Reading a minibinder's interface, mutant by mutant

The starting design is a 70-residue minibinder that lays two strands against a DUF1653 domain-containing protein from Cloacibacillus. No experiment stands behind these structures or binding outcomes; all are predictions.

Target sequence: MDGGTISGEVFEICANIDDMTGEDLGAAMEILLGEGALDVWFEAIQMKKNRPAVKLSLLAAPGDEARLAEAVLRHTTTLGVRMNRCSRVMLARVSETVETEYGGVRIKRGLLGGEVVKEMPEYEDVRRIARENGQPLSAVRAMIAGGSGEAKRRFRHYKGGEYEYLGTARHSETEEELVLYRPLYNDSGLWVRPKTMFFENVTVEGKSVPRFEEIKD

Starting binder sequence: GYDRDGLSAARKEKNGILTIRFRSPDEASDVLSKDVLMKLRFRLNGRSYVVVSVSDPDEDGFFTVRLKEE

The predicted pose of the binder on its target:
């Protein structure tokens, strides 16, 4: 497959049910998910004789379909299920922990041909951070997305300290530029200096070296 | 830590004002004054800001600067 997707199969197992309460259907869903169903859902349907009913659907991984079909028969009122073998196309997935000010966040990435085309934080990590910091989930997601949206530029000062480059400022009249940056070795706050000074060389033991040398990975 | 833009000392106030707190190193201490700071235009995370107010530096040399997005 050009573009580096993953192909596979999944089984869809379905039953039409007209004689279970919503509470009982909810209990069946929890049991089926707990037994390894990849997903379980309901659709409102109208059966023959105009009977209102629910279509239960379940996705099973290959190798689990017979067991999960039996689970549906055991935990619902249906006397039979129908199964469909489905093809699916998926992105390759990798997971990576990114360190944030609130700790580690697992980032799920979907790859197409080796290129990251989707990225989202693990929900449980977002929820933990939101709870621990008294923030809405949306605020935490925005913080994570913004932090991962731009490449961070890091520099080593000739005296050995490391710093993060944050941006610039420009004087409206003289057009002199300044660099805004912060140390990575402590939490002392933000620093500003002239851009020419930031990028100039200094003499150290008779050698000309950059005051700040960019760290490339 | 720091926020998304690396501005952990930054705070939003009502009416969309962004407050940041920063200083200069000793070797550049003569570069920053309130007069200079009031004339800066910041470029942060792809956005431009103008300065609406500047504090006197505190005892550790930090200026507090209030910014409005342009």
């Amino acid at each position: 497959m050009d573009g580096g997707t993953i192909s596979g199969e999944v089984f869809e197992i379905c039953a039409n049910i007209d004689d279970m309460t919503g509470e009982d259907l909810g209990a069946a869903m929890e049991i089926l998910l707990g037994e390894g169903a990849l997903d379980v859902w309901f659709e409102a349907i109208q059966m023959k004789k105009n009977r209102p009913a629910v279509k239960l659907s379940l996705l099973a991984a290959p190798g689990d379909e017979a067991r999960l079909a039996e689970a549906v028969l055991r935990h619902t009122t249906t006397l039979g299920v129908r199964m469909n073998r489905c093809s699916r196309v998926m992105l390759a997935r990798v997971s990576e922990t990114v360190e944030t000010e609130y700790g580690g966040v697992r980032i799920k990435r979907g790859l197409l041909g080796g290129e990251v085309v989707k990225e989202m934080p693990e929900y449980e990590d977002v929820r933990r951070i939101a709870r621990e910091n008294g923030q809405p989930l949306s605020a935490v997601r925005a913080m994570i997305a913004g932090g991962s949206g731009e490449a961070k530029r890091r520099f080593r000062h000739y005296k050995g300290g490391e710093y993060e480059y944050l941006g610039t400022a420009r004087h409206s009249e003289t057009e002199e530029e300044l660099v805004l940056y912060r140390p990575l070795y402590n939490d002392s706050g933000l620093w500003v200096r002239p851009k020419t000074m930031f990028f100039e060389n200094v003499t150290v033991e008779g050698k000309s070296v950059p005051r700040f040398e960019e760290i490339k990975d | 830590g720091y926020d998304r833009d690396g501005l952990s000392a930054a705070r939003k106030e009502k009416n969309g004002i962004l407050t940041i707190r920063f200083r200069s190193p000793d070797e550049a201490s003569d570069v920053l004054s309130k007069d200079v700071l009031m004339k800066l235009r910041f470029r942060l995370n792809g956005r431009s800001y103008v300065v609406v107010s500047v504090s006197d530096p505190d005892e550790d040399g930090f200026f507090t600067v209030r910014l409005k997005e342009e």

The binder's first strand pairs with target L190 and V192 through the backbone of R23, while F22 rests on those residues and L180. Its second strand pairs with target R170 and T168 through R41 and R43. Binder K39 and E27 add salt bridges. Each mutation below is made in the binder, on the running best.

Would R to F at position 43 strengthen the binder's grip? Yes, it strengthens predicted binding, and this mutant becomes the running best. The backbone hydrogen bond to target T168 remains, and the new ring lies against T168 and R170, plausibly suiting that arginine better than another positive charge does. The pose also shifts, bringing binder L7 to target L166, and binder I20 and R21 to target L190.

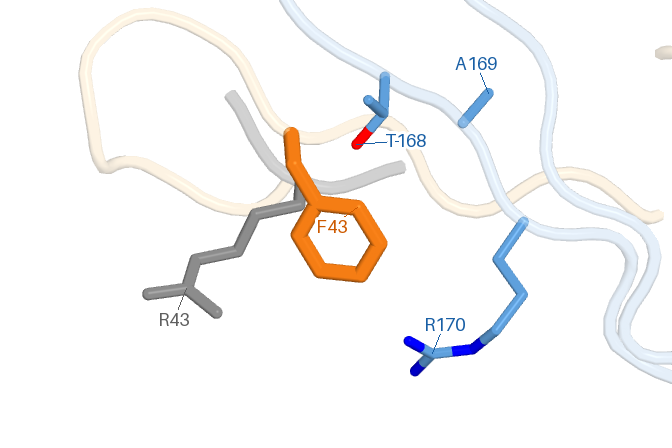
R to F at position 43, with the old side chain gray, the new one orange, and target T168, A169 and R170 blue. In every panel, a dashed line is a polar contact in that particular model; the description keeps to bonds found in a majority of the models.

Do R to Y at position 21 and R to W at position 41 together weaken or strengthen the grip? They greatly weaken it in the prediction. Binder R21 hydrogen-bonds to the backbones of target S188 and L190, and binder R41 pairs with target R170. With both aromatics, no reliable pose emerges. Their bulk may disturb strand pairing, but neither can be blamed alone.

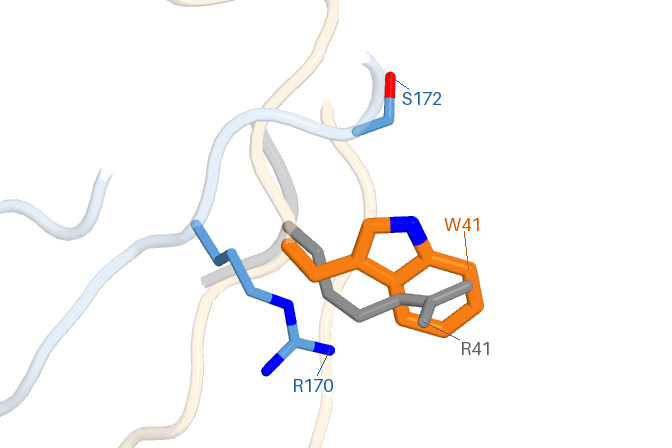
R to W at position 41, laid onto the earlier pose beside target R170 and S172.

What does D to S at position 3 do to affinity? Nothing meaningful; predicted affinity holds steady, and the mutation is not kept. The loop aspartate has no lasting partner, and serine only grazes target R182. Binder L7 gains contact with target L190, without evident benefit.

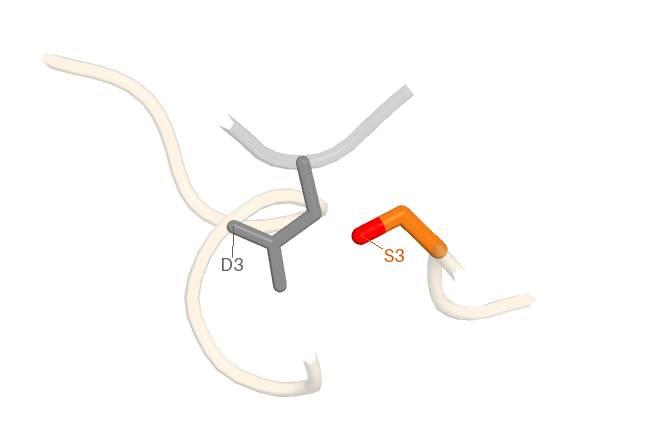
D to S at position 3, with the old binder laid onto the new pose and no target residue near enough to draw.

Is the mutant with R to N at position 21 and R to Q at position 41 a stronger binder? No, it is predicted to be weaker. Q41 keeps the backbone pairing with target R170 and replaces a like-charge encounter with a hydrogen bond, which sounds helpful. However, N21 loses the bonds to target S188 and L190, the pose shifts, and binder F62 leaves target G189. The loss at 21 may outweigh any gain at 41, though the pair cannot settle that.

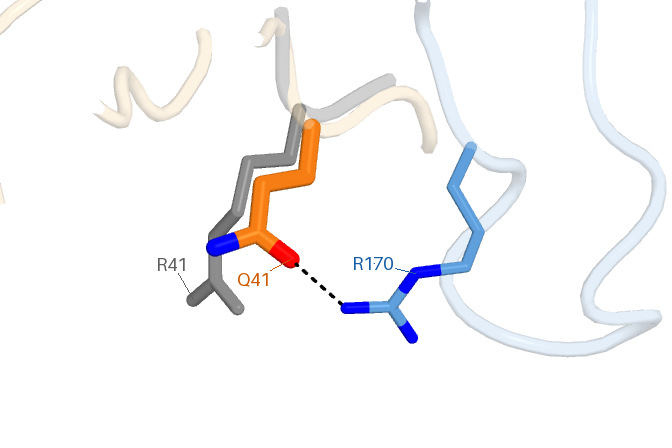
R to Q at position 41, beside target R170.

Would A to W at position 28 tighten the grip? No, the modelled grip is far weaker. This small loop alanine sits against target M197, and with tryptophan the binder finds no dependable placement. There is probably too little room for so large a ring.

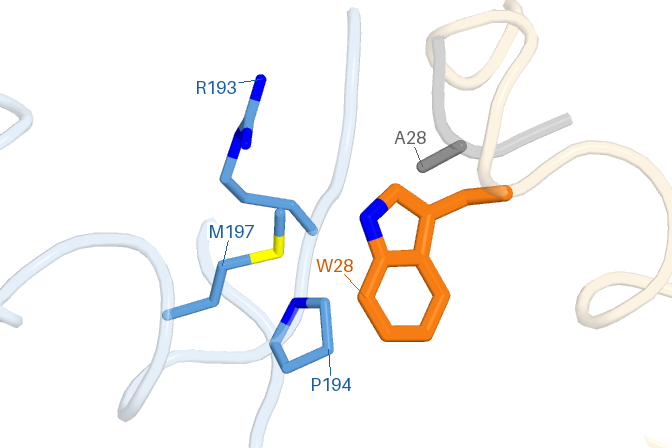
A to W at position 28, with target R193, P194 and M197.

Can you tell whether R to D at position 21 weakens or strengthens binding? It sharply weakens predicted binding. Arginine's bonds to target S188 and L190 give way to an uncertain pose. Aspartate is short, negative and a poor strand former, and its side chain cannot donate a hydrogen bond. Together with the earlier mutants, this suggests the site favors arginine's long, flexible donor.

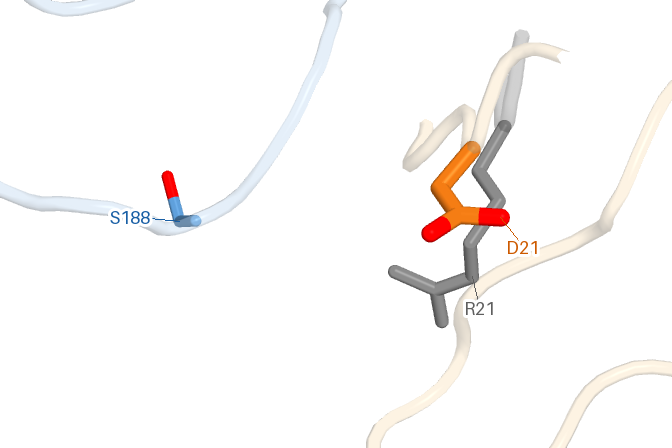
R to D at position 21, near target S188.

What does R to P at position 41 do to affinity? It lowers computed affinity drastically, leaving no convincing pose. R41 pairs backbone to backbone with target R170. Proline lacks an amide hydrogen and restricts the backbone's shape, so it likely disrupts that pairing even as it removes a charge repulsion.

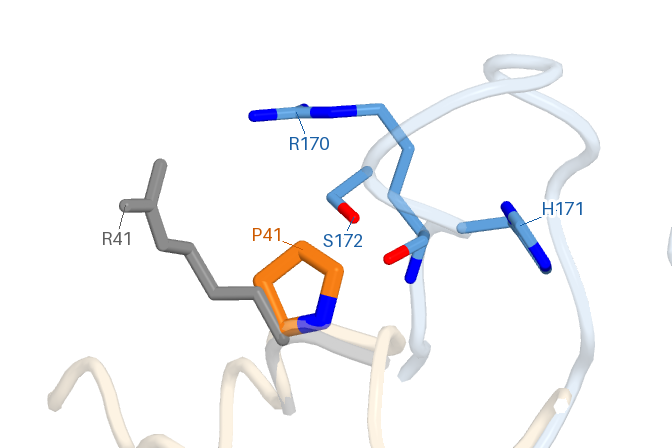
R to P at position 41, laid onto the earlier pose by target R170, H171 and S172.

Is the mutant with R to L at position 11 and S to P at position 29 a stronger binder? Yes, it is predicted to be far stronger, and both mutations join the running best. Neither old loop residue has a steady partner; now L11 meets target L166 and P29 meets target P194. In the shifted pose, binder S8 hydrogen-bonds to target E164 and binder L44 reaches target G167, while binder L7, V31 and L32 give up contacts. Covering nonpolar surface is a plausible explanation, though the credit cannot be divided.

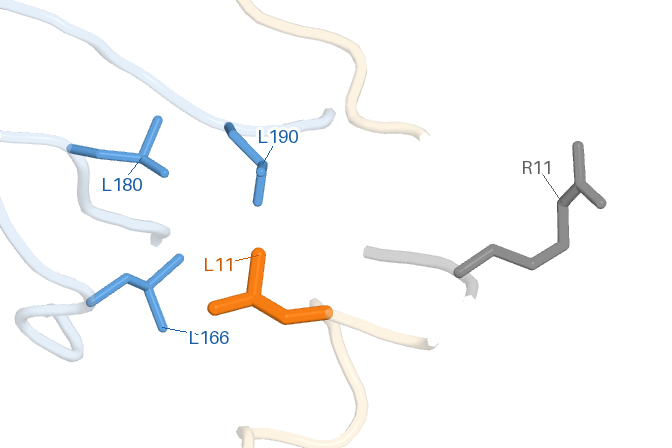
R to L at position 11, with the old binder laid onto the new pose near target L166, L180 and L190.

Would K to G at position 39 strengthen the hold on the target? No, the predicted hold is much weaker, with no trustworthy pose. This helix lysine leans on target H171 and E173, bonds through its backbone to S172, and forms a salt bridge with E173. Glycine removes the side chain and probably loosens the backbone that makes those bonds.

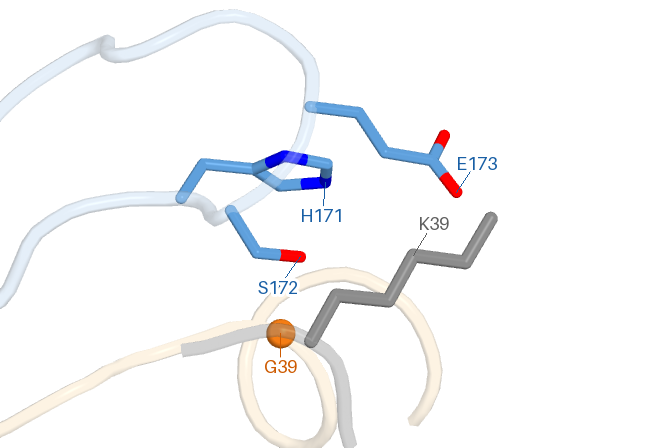
K to G at position 39, laid onto the earlier pose by target H171, S172 and E173.

Would you say R to V at position 23 with K to V at position 39 weakens or strengthens the grip? It weakens the computed grip severely. Binder R23 lies against target W191 and binder K39 against target H171 and E173, whereas the mutant has no settled placement. Valine may be too short for either job, and its branching suits helices poorly, but the two effects are not separated.

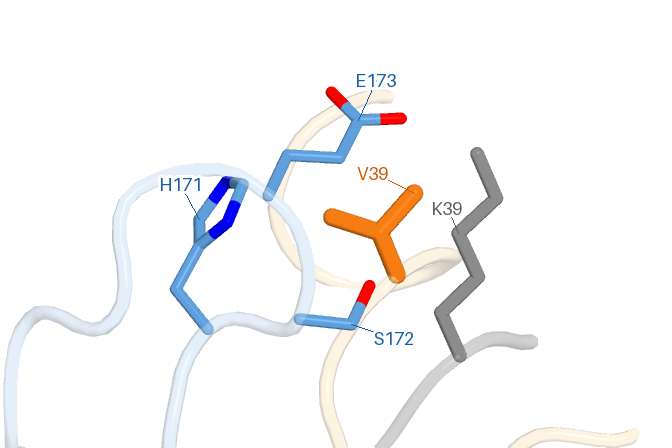
K to V at position 39, with target H171, S172 and E173.

What do R to I at position 21 and F to V at position 42 do to affinity? They lower predicted affinity steeply. Beforehand, binder R21 pairs with target L190 and binder F42 covers target A169; afterward, the pose is too uncertain to read. Both replacements generally suit strands, so lost side-chain reach or packing, at either site, seems the likelier cause.

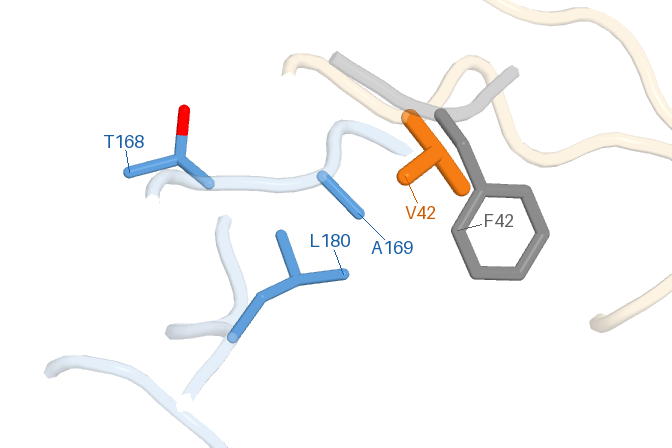
F to V at position 42, with target T168, A169 and L180.

Is the mutant with G to R at position 1 a stronger binder? No, it is predicted to be far weaker. The terminal glycine just brushes target E150, and arginine finds no steady partner. Binder S8 loses its bond to target E164, while binder L32 regains target V192. These modest changes do not explain so large a drop.

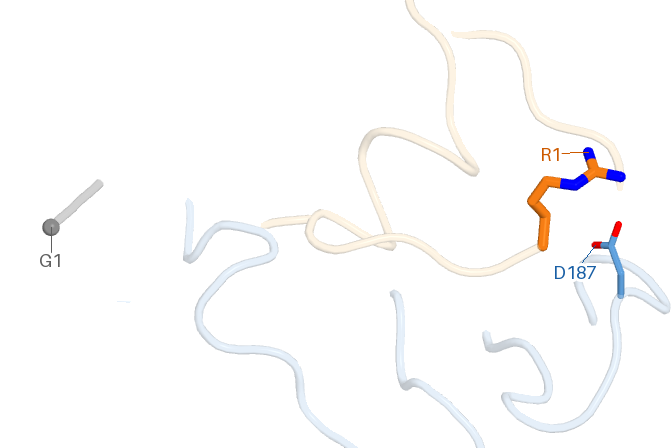
G to R at position 1, with the old binder laid onto the new pose near target D187.

Would L to F at position 11 with F to L at position 42 strengthen the grip? No, the modelled grip weakens. F11 keeps target L166 and adds L190, while L42 trades target A169 for L180. Binder S8 and A9 now bond to target D187, but the bond to E164 goes, as do the contacts of binder F22 with target L180 and binder P29 with target P194. Moving bulk around apparently disturbs the neighbors' fit, though either mutation could be responsible.

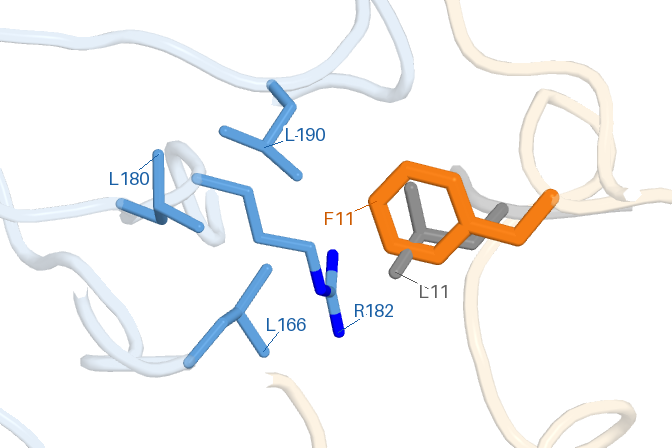
L to F at position 11, with target L166, L180, R182 and L190.

Does K to R at position 39 weaken or strengthen binding? It weakens predicted binding. Arginine retains all of lysine's contacts with target H171, S172 and E173, salt bridge included, so the local contacts offer no explanation. The visible losses lie elsewhere: binder S8 leaves target E164, and binder F43 leaves target T100.

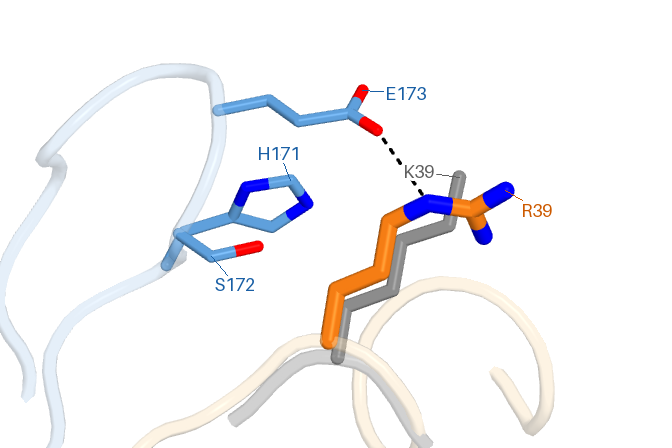
K to R at position 39, with target H171, S172 and E173.

What does F to I at position 22 do to affinity? It raises predicted affinity, and this mutant becomes the running best. Isoleucine keeps target L190 and V192 but lets go of L180. Binder A28 and V31 gain target R193 and L178 respectively, and binder P29 moves from target P194 to M197. A smaller, strand-favoring side chain may let the following loop settle more snugly.

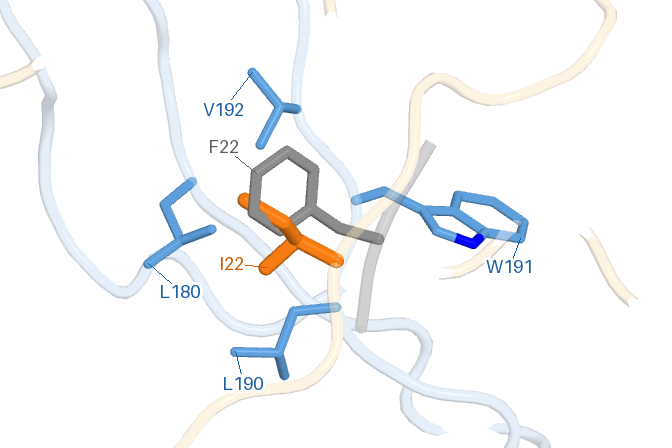
F to I at position 22, with target L180, L190, W191 and V192.

Is the mutant with E to D at position 27 and K to L at position 39 a stronger binder? No, it is predicted to bind about as well, and neither mutation is kept. D27 preserves the loop's salt bridge with target R193. L39 loses target E173 but retains the packing against H171 and the backbone bonds to S172, while binder V31 slips off target P194. Unless D27 compensates, the salt bridge at 39 looks dispensable.

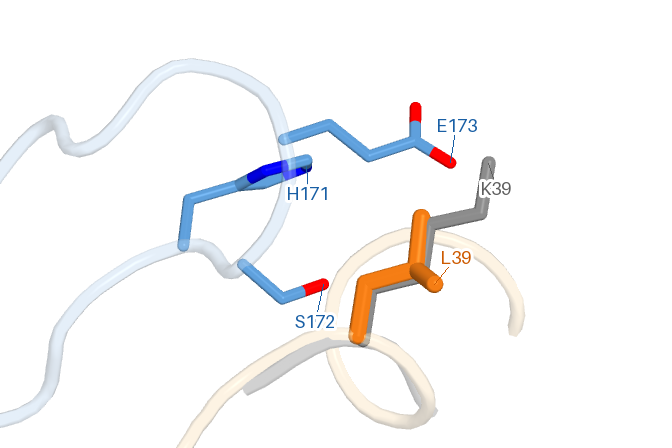
K to L at position 39, with target H171, S172 and E173.

The best design overall carries R to L at position 11, F to I at position 22, S to P at position 29 and R to F at position 43. Its interface is confidently modelled, and its predicted binding is far stronger than the start's.

Final binder sequence: GYDRDGLSAALKEKNGILTIRIRSPDEAPDVLSKDVLMKLRFFLNGRSYVVVSVSDPDEDGFFTVRLKEE

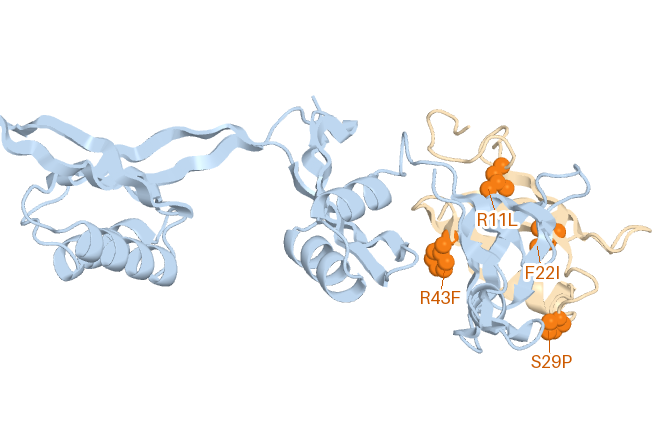
The whole final complex, with the target pale blue, the binder pale orange, and side chains that differ from the start as orange spheres.

So what does this target want? The predictions favor backbone pairing on two fronts: binder positions 21 and 23 with target L190 and V192, and binder positions 39, 41 and 43 with target S172, R170 and T168. Around that frame they favor fitted nonpolar side chains: isoleucine at 22 against target L190 and V192, phenylalanine at 43 against target R170, and, judged only as a pair, leucine at 11 and proline at 29. They prefer arginine at 21 and a small residue at 28, and are consistent with keeping phenylalanine at 42 and an acid at 27. Position 39 seems to need a side chain that fits against target H171, with lysine serving and leucine apparently tolerated.

The predictions disfavor proline at 41, aspartate at 21, tryptophan at 28, glycine or arginine at 39, and arginine at 1. Overall, they reward covering more of the target's nonpolar surface while leaving both strand pairings intact.